# Nanobody replacements against a putative restriction endonuclease domain

The starting design was a 115-residue nanobody directed at a putative restriction endonuclease domain-containing protein from Pseudanabaena. All structures and changes in binding described here were predicted, not measured.

Target sequence: MPSCNEPIQGYPDWLIEILSPDQSTTKLITKIQACLSECSKLVWLIDSKEEAIMIFLPDLRLRLVRGDEPLIVLDEMSLKLTPNQIFSCLKR

Starting design: QVQLQESGGGLVQAGGSLRLSCAASGSISSKYDMTWYRQAPGKQREWVATMRSGGTTYYASSVEGRFTLSRDNAKNTVYLQMNSLKPEDTAVYYCNLETLRASYWGQGTQVTVSS

Residues are numbered sequentially, not by an antibody scheme. The binder's CDR3 lay along a target strand, where E98 formed salt bridges with the target's R61 and R63. The binder's N96 hydrogen-bonded to R63, and the backbone of its T99 and L100 to R61. Framework Y37 and W47, with CDR2 residues T50, R52 and Y58, met the target loop around P70.

Each variant was built on and compared with the reference, the best design up to that point.

## T99→Y

With T99→Y swapped into CDR3, the nanobody ended up a weaker binder in the prediction. Threonine's backbone had hydrogen-bonded to the target's R61, whereas tyrosine lay against and bonded to the target's D75. The new contact apparently did not make up for the lost one.

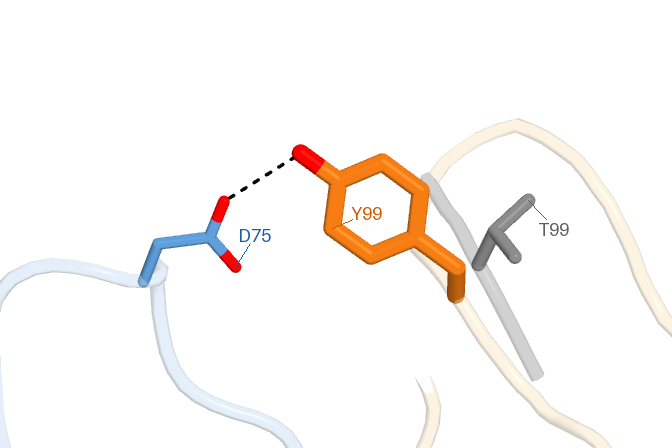
T99→Y near the target's D75, with the old side chain gray, the new one orange and target residues blue. Here and below, any dashes link polar atoms that lie close in one sampled model; the description keeps to bonds found in a majority of the models.

## R101→K

Versus the reference, the CDR3 variant R101→K was predicted to bind about equally well. Arginine had only brushed the target's D59 and R61. Lysine kept the positive charge and made a backbone hydrogen bond to R61, but the binder's R45 came near the like-charged target R63, perhaps offsetting it. The replacement was not kept.

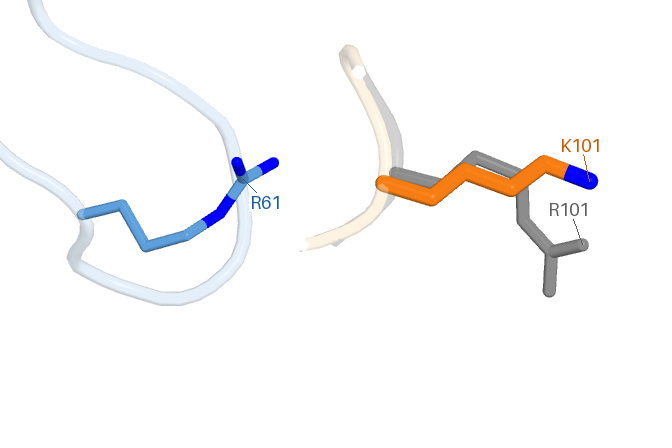
R101→K beside the target's R61.

## A102→G

The predicted verdict on A102→G in CDR3 was improved binding, and it became the reference. Both residues merely grazed the target's R61. The gains lay elsewhere: the binder's Y37 settled against target E69, while its R52 and G54 reached target E76. Glycine's flexibility may have allowed a better seating.

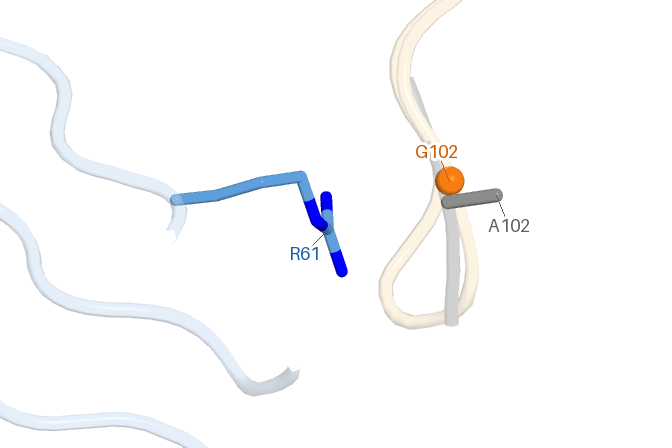
A102→G beside the target's R61.

## E98→Q/L100→V

Swapping E98→Q/L100→V into CDR3 gave a weaker predicted binder. Glutamine reduced the salt bridges with the target's R61 and R63 to a hydrogen bond with R63. Valine touched the target's K41 and L74 but lacked leucine's backbone bond to R61, and CDR2 lost hold of target E76. Either replacement could have been responsible.

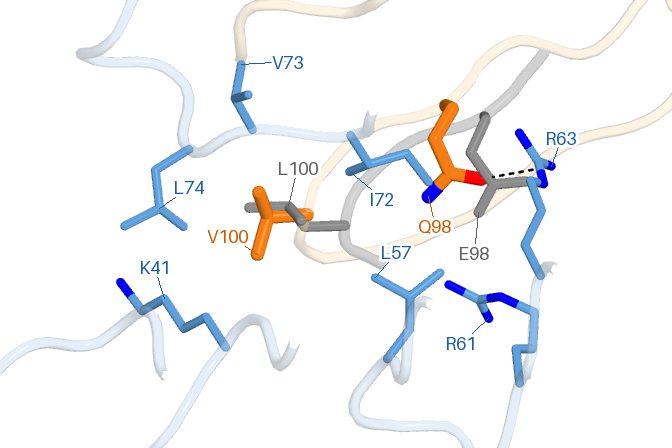
E98→Q/L100→V with target residues including K41, R61, R63 and L74.

## K31→I/R52→Q

Against the reference, K31→I/R52→Q was modelled as the stronger binder, and both replacements were carried forward. In CDR1, lysine had skimmed the target's D75, and isoleucine found no lasting partner. In CDR2, glutamine preserved arginine's hydrogen bond to the target's L71 backbone while giving up E76.

The binder's Y32 now bonded to the target's K41 backbone and rested against L57 and I72. That hydrophobic contact plausibly outweighed the target contacts lost by the binder's Y37 and G54, though neither replacement could be credited alone.

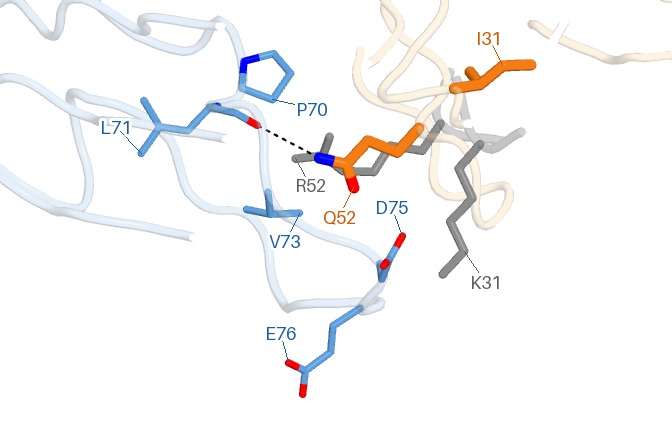
K31→I/R52→Q with the target's L71, D75 and E76.

## E98→Q

For E98→Q alone, the computed verdict was essentially unchanged binding, so the reference stayed. Glutamine remained against the target's L57 and exchanged the salt bridges with R61 and R63 for a hydrogen bond to R61. The binder's G54 also regained its backbone bond to target E76.

A neutral polar residue thus seemed adequate here. This cast suspicion on valine in E98→Q/L100→V, although the reference had changed since then.

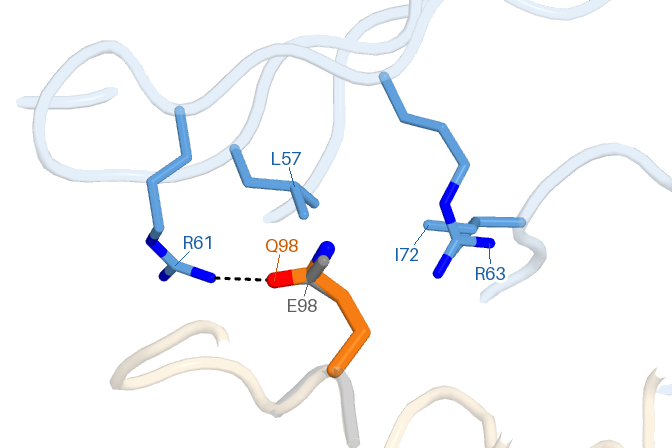
E98→Q with the target's L57, R61 and R63.

## Y32→R/G102→A

With Y32→R/G102→A swapped in, predicted binding ended up far weaker. In CDR1, arginine bonded to the backbone of the target's V73 and L74 but abandoned tyrosine's contacts with K41, L57 and I72. In CDR3, alanine lost the backbone bond that glycine had by then formed with target R61. The binder's Q52 also let go of target L71. A charged side chain probably suited the hydrophobic patch poorly, but alanine may have shared the blame.

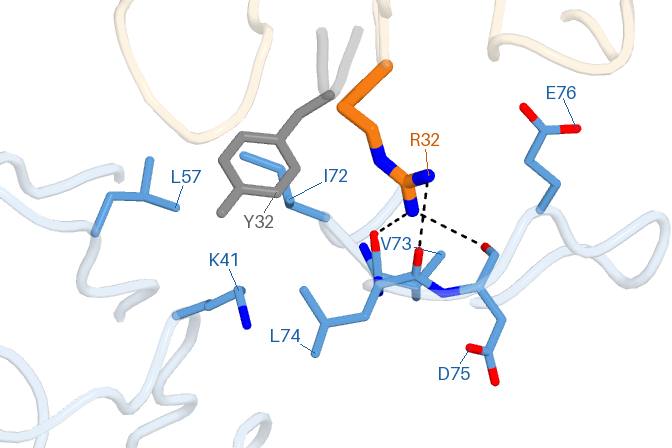
Y32→R with target residues including K41, L57, I72, V73 and L74.

## G54→W/Y58→I

Versus the reference, the CDR2 variant G54→W/Y58→I was the stronger predicted binder, and it took over as the reference. Glycine had no consistent target contact, whereas tryptophan laid its ring against the target's E76. Isoleucine retained tyrosine's contacts with target P70 and K80.

The binder's Q52 additionally touched target L79 and bonded to the K80 backbone, and its T56 met K80. CDR2 appeared to fit more closely as a whole, with the share of each replacement unresolved.

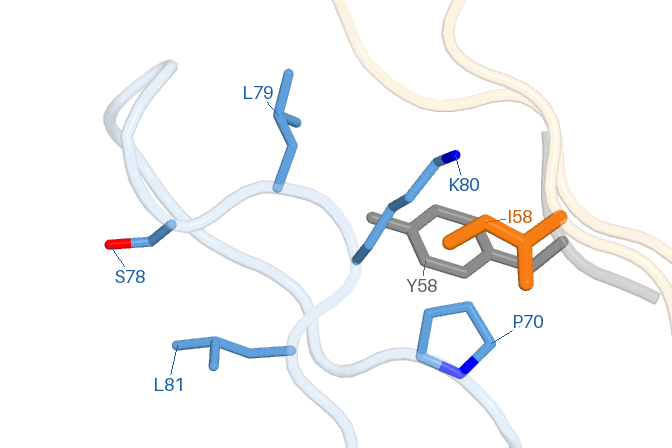
Y58→I with the target's P70, L79 and K80.

## L100→F

The verdict on L100→F in CDR3 was reduced binding, as modelled. Like leucine, phenylalanine sat against the target's K41 and P58 and kept the backbone bond to R61, so local contacts did not explain the result. Farther away, the binder's W54 gained target L74 and D75 while its Q52 lost the bond to L71. The larger ring may have shifted the pose.

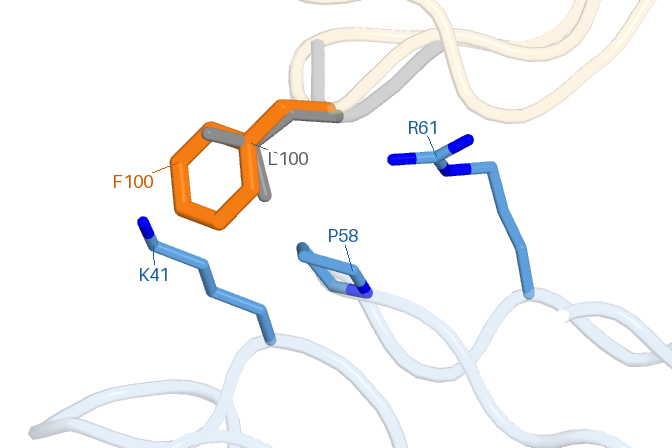
L100→F with the target's K41, P58 and R61.

## T35→I/G102→S

Swapping in T35→I/G102→S left the nanobody a weaker predicted binder. Isoleucine in CDR1 was as marginal to the target's R63 as threonine had been, and serine in CDR3 retained glycine's backbone bond to target R61. However, the binder's D33 lost its salt bridge with R63, while its Y37 and E98 gained contact with that arginine. This rearrangement may have been costly, but could not be assigned to one replacement.

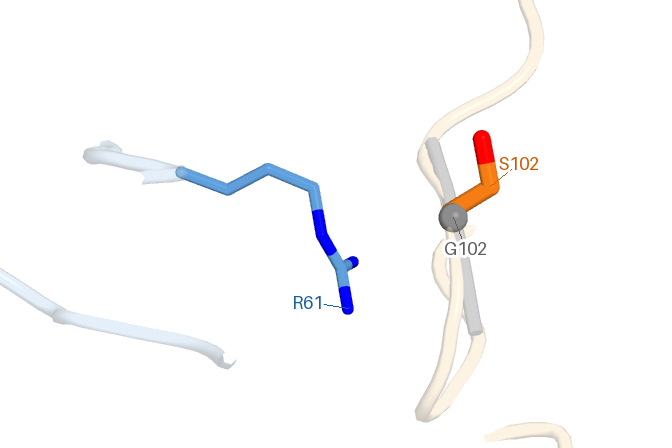
G102→S beside the target's R61.

## D33→R

Compared with the reference, the CDR1 variant D33→R was expected to bind far more weakly. Aspartate had formed a salt bridge with the target's R63, and arginine put a positive charge beside it instead. The new side chain paired with target E69, bonded to the P70 backbone and touched I72, while the binder's Q52 lost its bond to target K80. Replacing attraction with repulsion at R63 probably outweighed the added contacts.

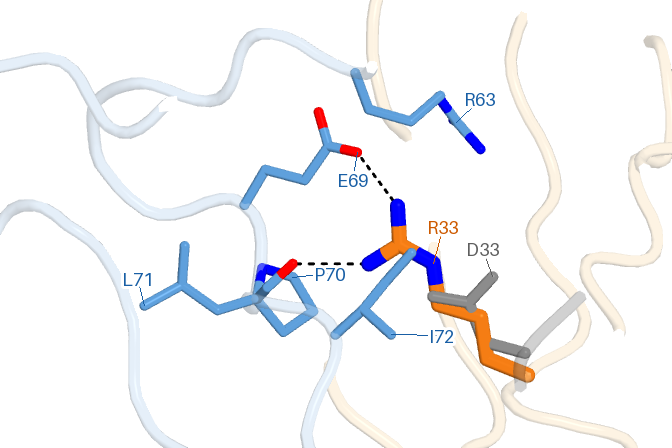
D33→R with the target's R63, E69, P70 and I72.

## T56→K/I58→V

The computed verdict on T56→K/I58→V in CDR2 was reduced binding. Threonine had rested against the target's K80, whereas lysine lay against L79, possibly avoiding the like charge. Valine still reached target P70 and K80, but with one carbon fewer it may have covered them less well. The two effects were not separated.

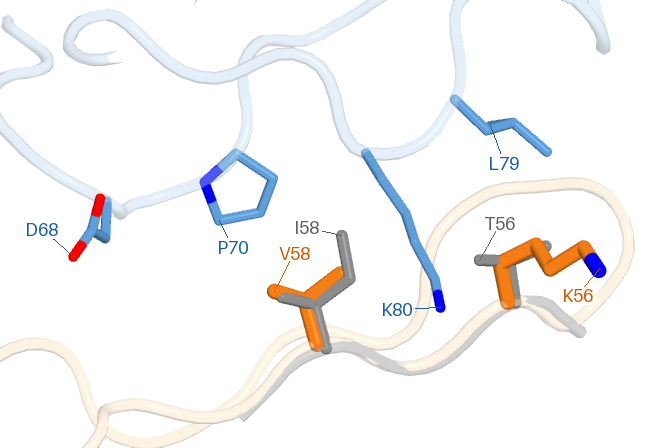
T56→K/I58→V with the target's P70, L79 and K80.

## W54→D

With W54→D swapped into CDR2, the model gave a weaker binder. Aspartate gave up tryptophan's contact with the target's E76 and only grazed S78. The binder's Q52 also lost target L71 and L79, and its Y32 lost L74. A small acid was probably a poor substitute for a broad ring next to a glutamate.

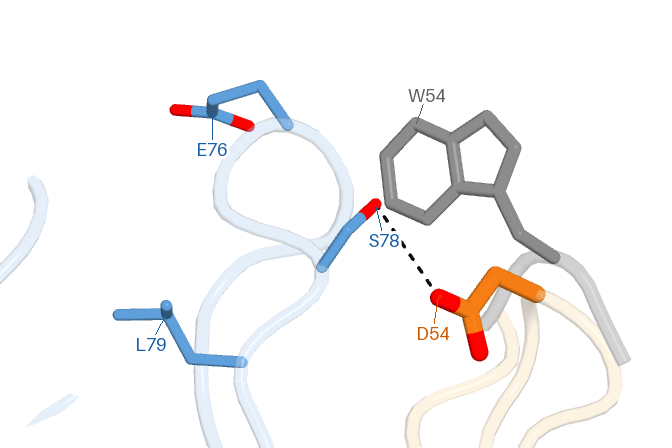
W54→D with the target's E76, S78 and L79.

## L100→Y/S103→W

Versus the reference, the CDR3 variant L100→Y/S103→W was predicted to be a far weaker binder. Leucine had fitted against the target's K41 and P58, and serine had been at the fringe of R61. The variant could not be placed reliably on the target, so its contacts were unknown. The large rings may have crowded this edge of the interface.

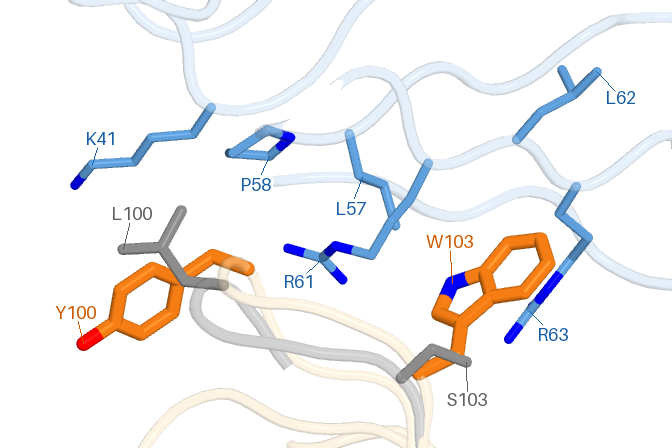
L100→Y/S103→W laid onto the earlier design's pose, with target residues including K41, P58 and R61.

## S53→G/E98→V

The predicted verdict on S53→G/E98→V was greatly reduced binding. In CDR2, glycine lost only serine's faint contact with the target's L79. In CDR3, valine lay against target L57 and I72 but could not pair with R61 or R63. The binder's Y32 and T99 also lost hydrogen bonds to target K41 and R61 respectively, and new contacts from its Y37 and S103 did not compensate.

Since glutamine had been tolerated at 98, losing polarity seemed a likelier cause than losing charge alone, though a looser CDR2 could have contributed.

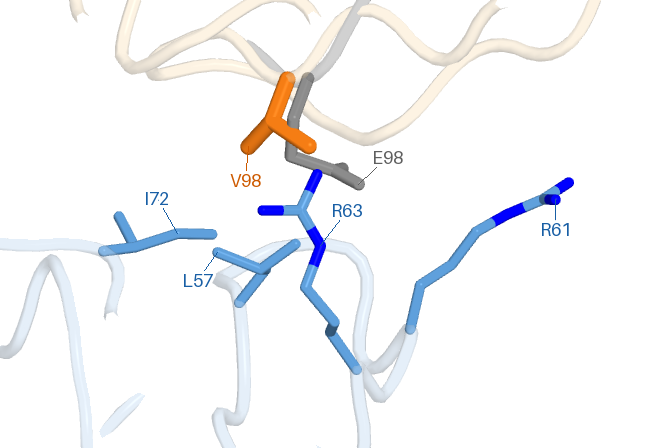
E98→V with the target's L57, R61, R63 and I72.

## Y32→R

Swapping Y32→R alone into CDR1 produced a far weaker predicted binder. Tyrosine had bonded to the target's K41 backbone and covered L57, I72 and L74, while arginine held no stable contact. The binder's D33 and G102 also lost their links to target R63 and R61 respectively. This replacement was therefore enough for a large loss, suggesting that the tyrosine helped seat both CDR1 and CDR3.

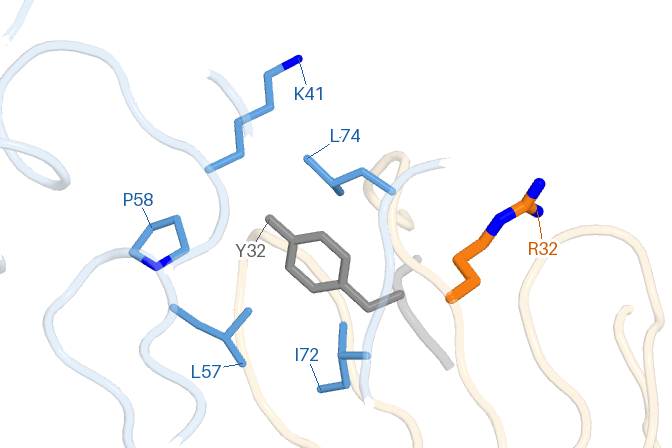
Y32→R with the target's K41, L57, I72 and L74.

## The final design

The best design carried K31→I/R52→Q/G54→W/Y58→I/A102→G. It was predicted to bind far better than the starting design, with moderate confidence in the modelled interface.

Final design: QVQLQESGGGLVQAGGSLRLSCAASGSISSIYDMTWYRQAPGKQREWVATMQSWGTTIYASSVEGRFTLSRDNAKNTVYLQMNSLKPEDTAVYYCNLETLRGSYWGQGTQVTVSS

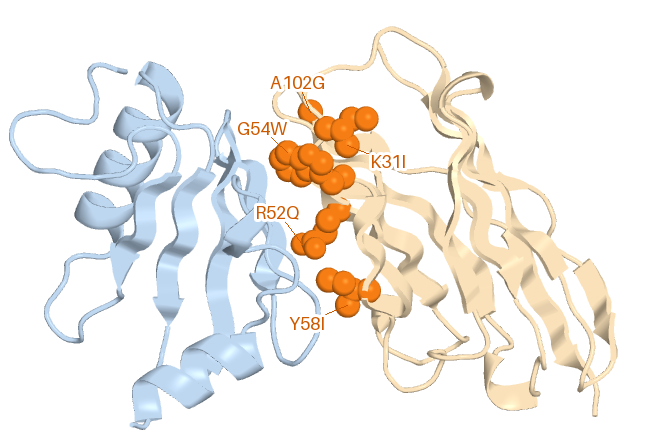
The final complex, with the target pale blue, the binder pale orange and side chains that differ from the start as orange spheres.

## What this target wants from a binder

The predictions favored tyrosine at binder position 32, over the target's hydrophobic L57, I72 and L74, and aspartate at 33, facing target R63. Arginine at either position carried a large predicted penalty. Binder position 98, facing target R61 and R63, appeared to need a polar side chain, with glutamate and glutamine about equal.

The rest of CDR3 held target R61 through backbone bonds and fared best with T99, L100 and G102. Aromatic replacements at 99 and 100 were disfavored.

Along the target's P70 to K80 stretch, the favored CDR2 combined a hydrogen-bonding Q52, a bulky W54, a small neutral T56 and a hydrophobic I58, beside framework Y37 and W47 at target E69. The predictions argued against an acid at 54 and, less clearly, lysine at 56 or a smaller residue at 58.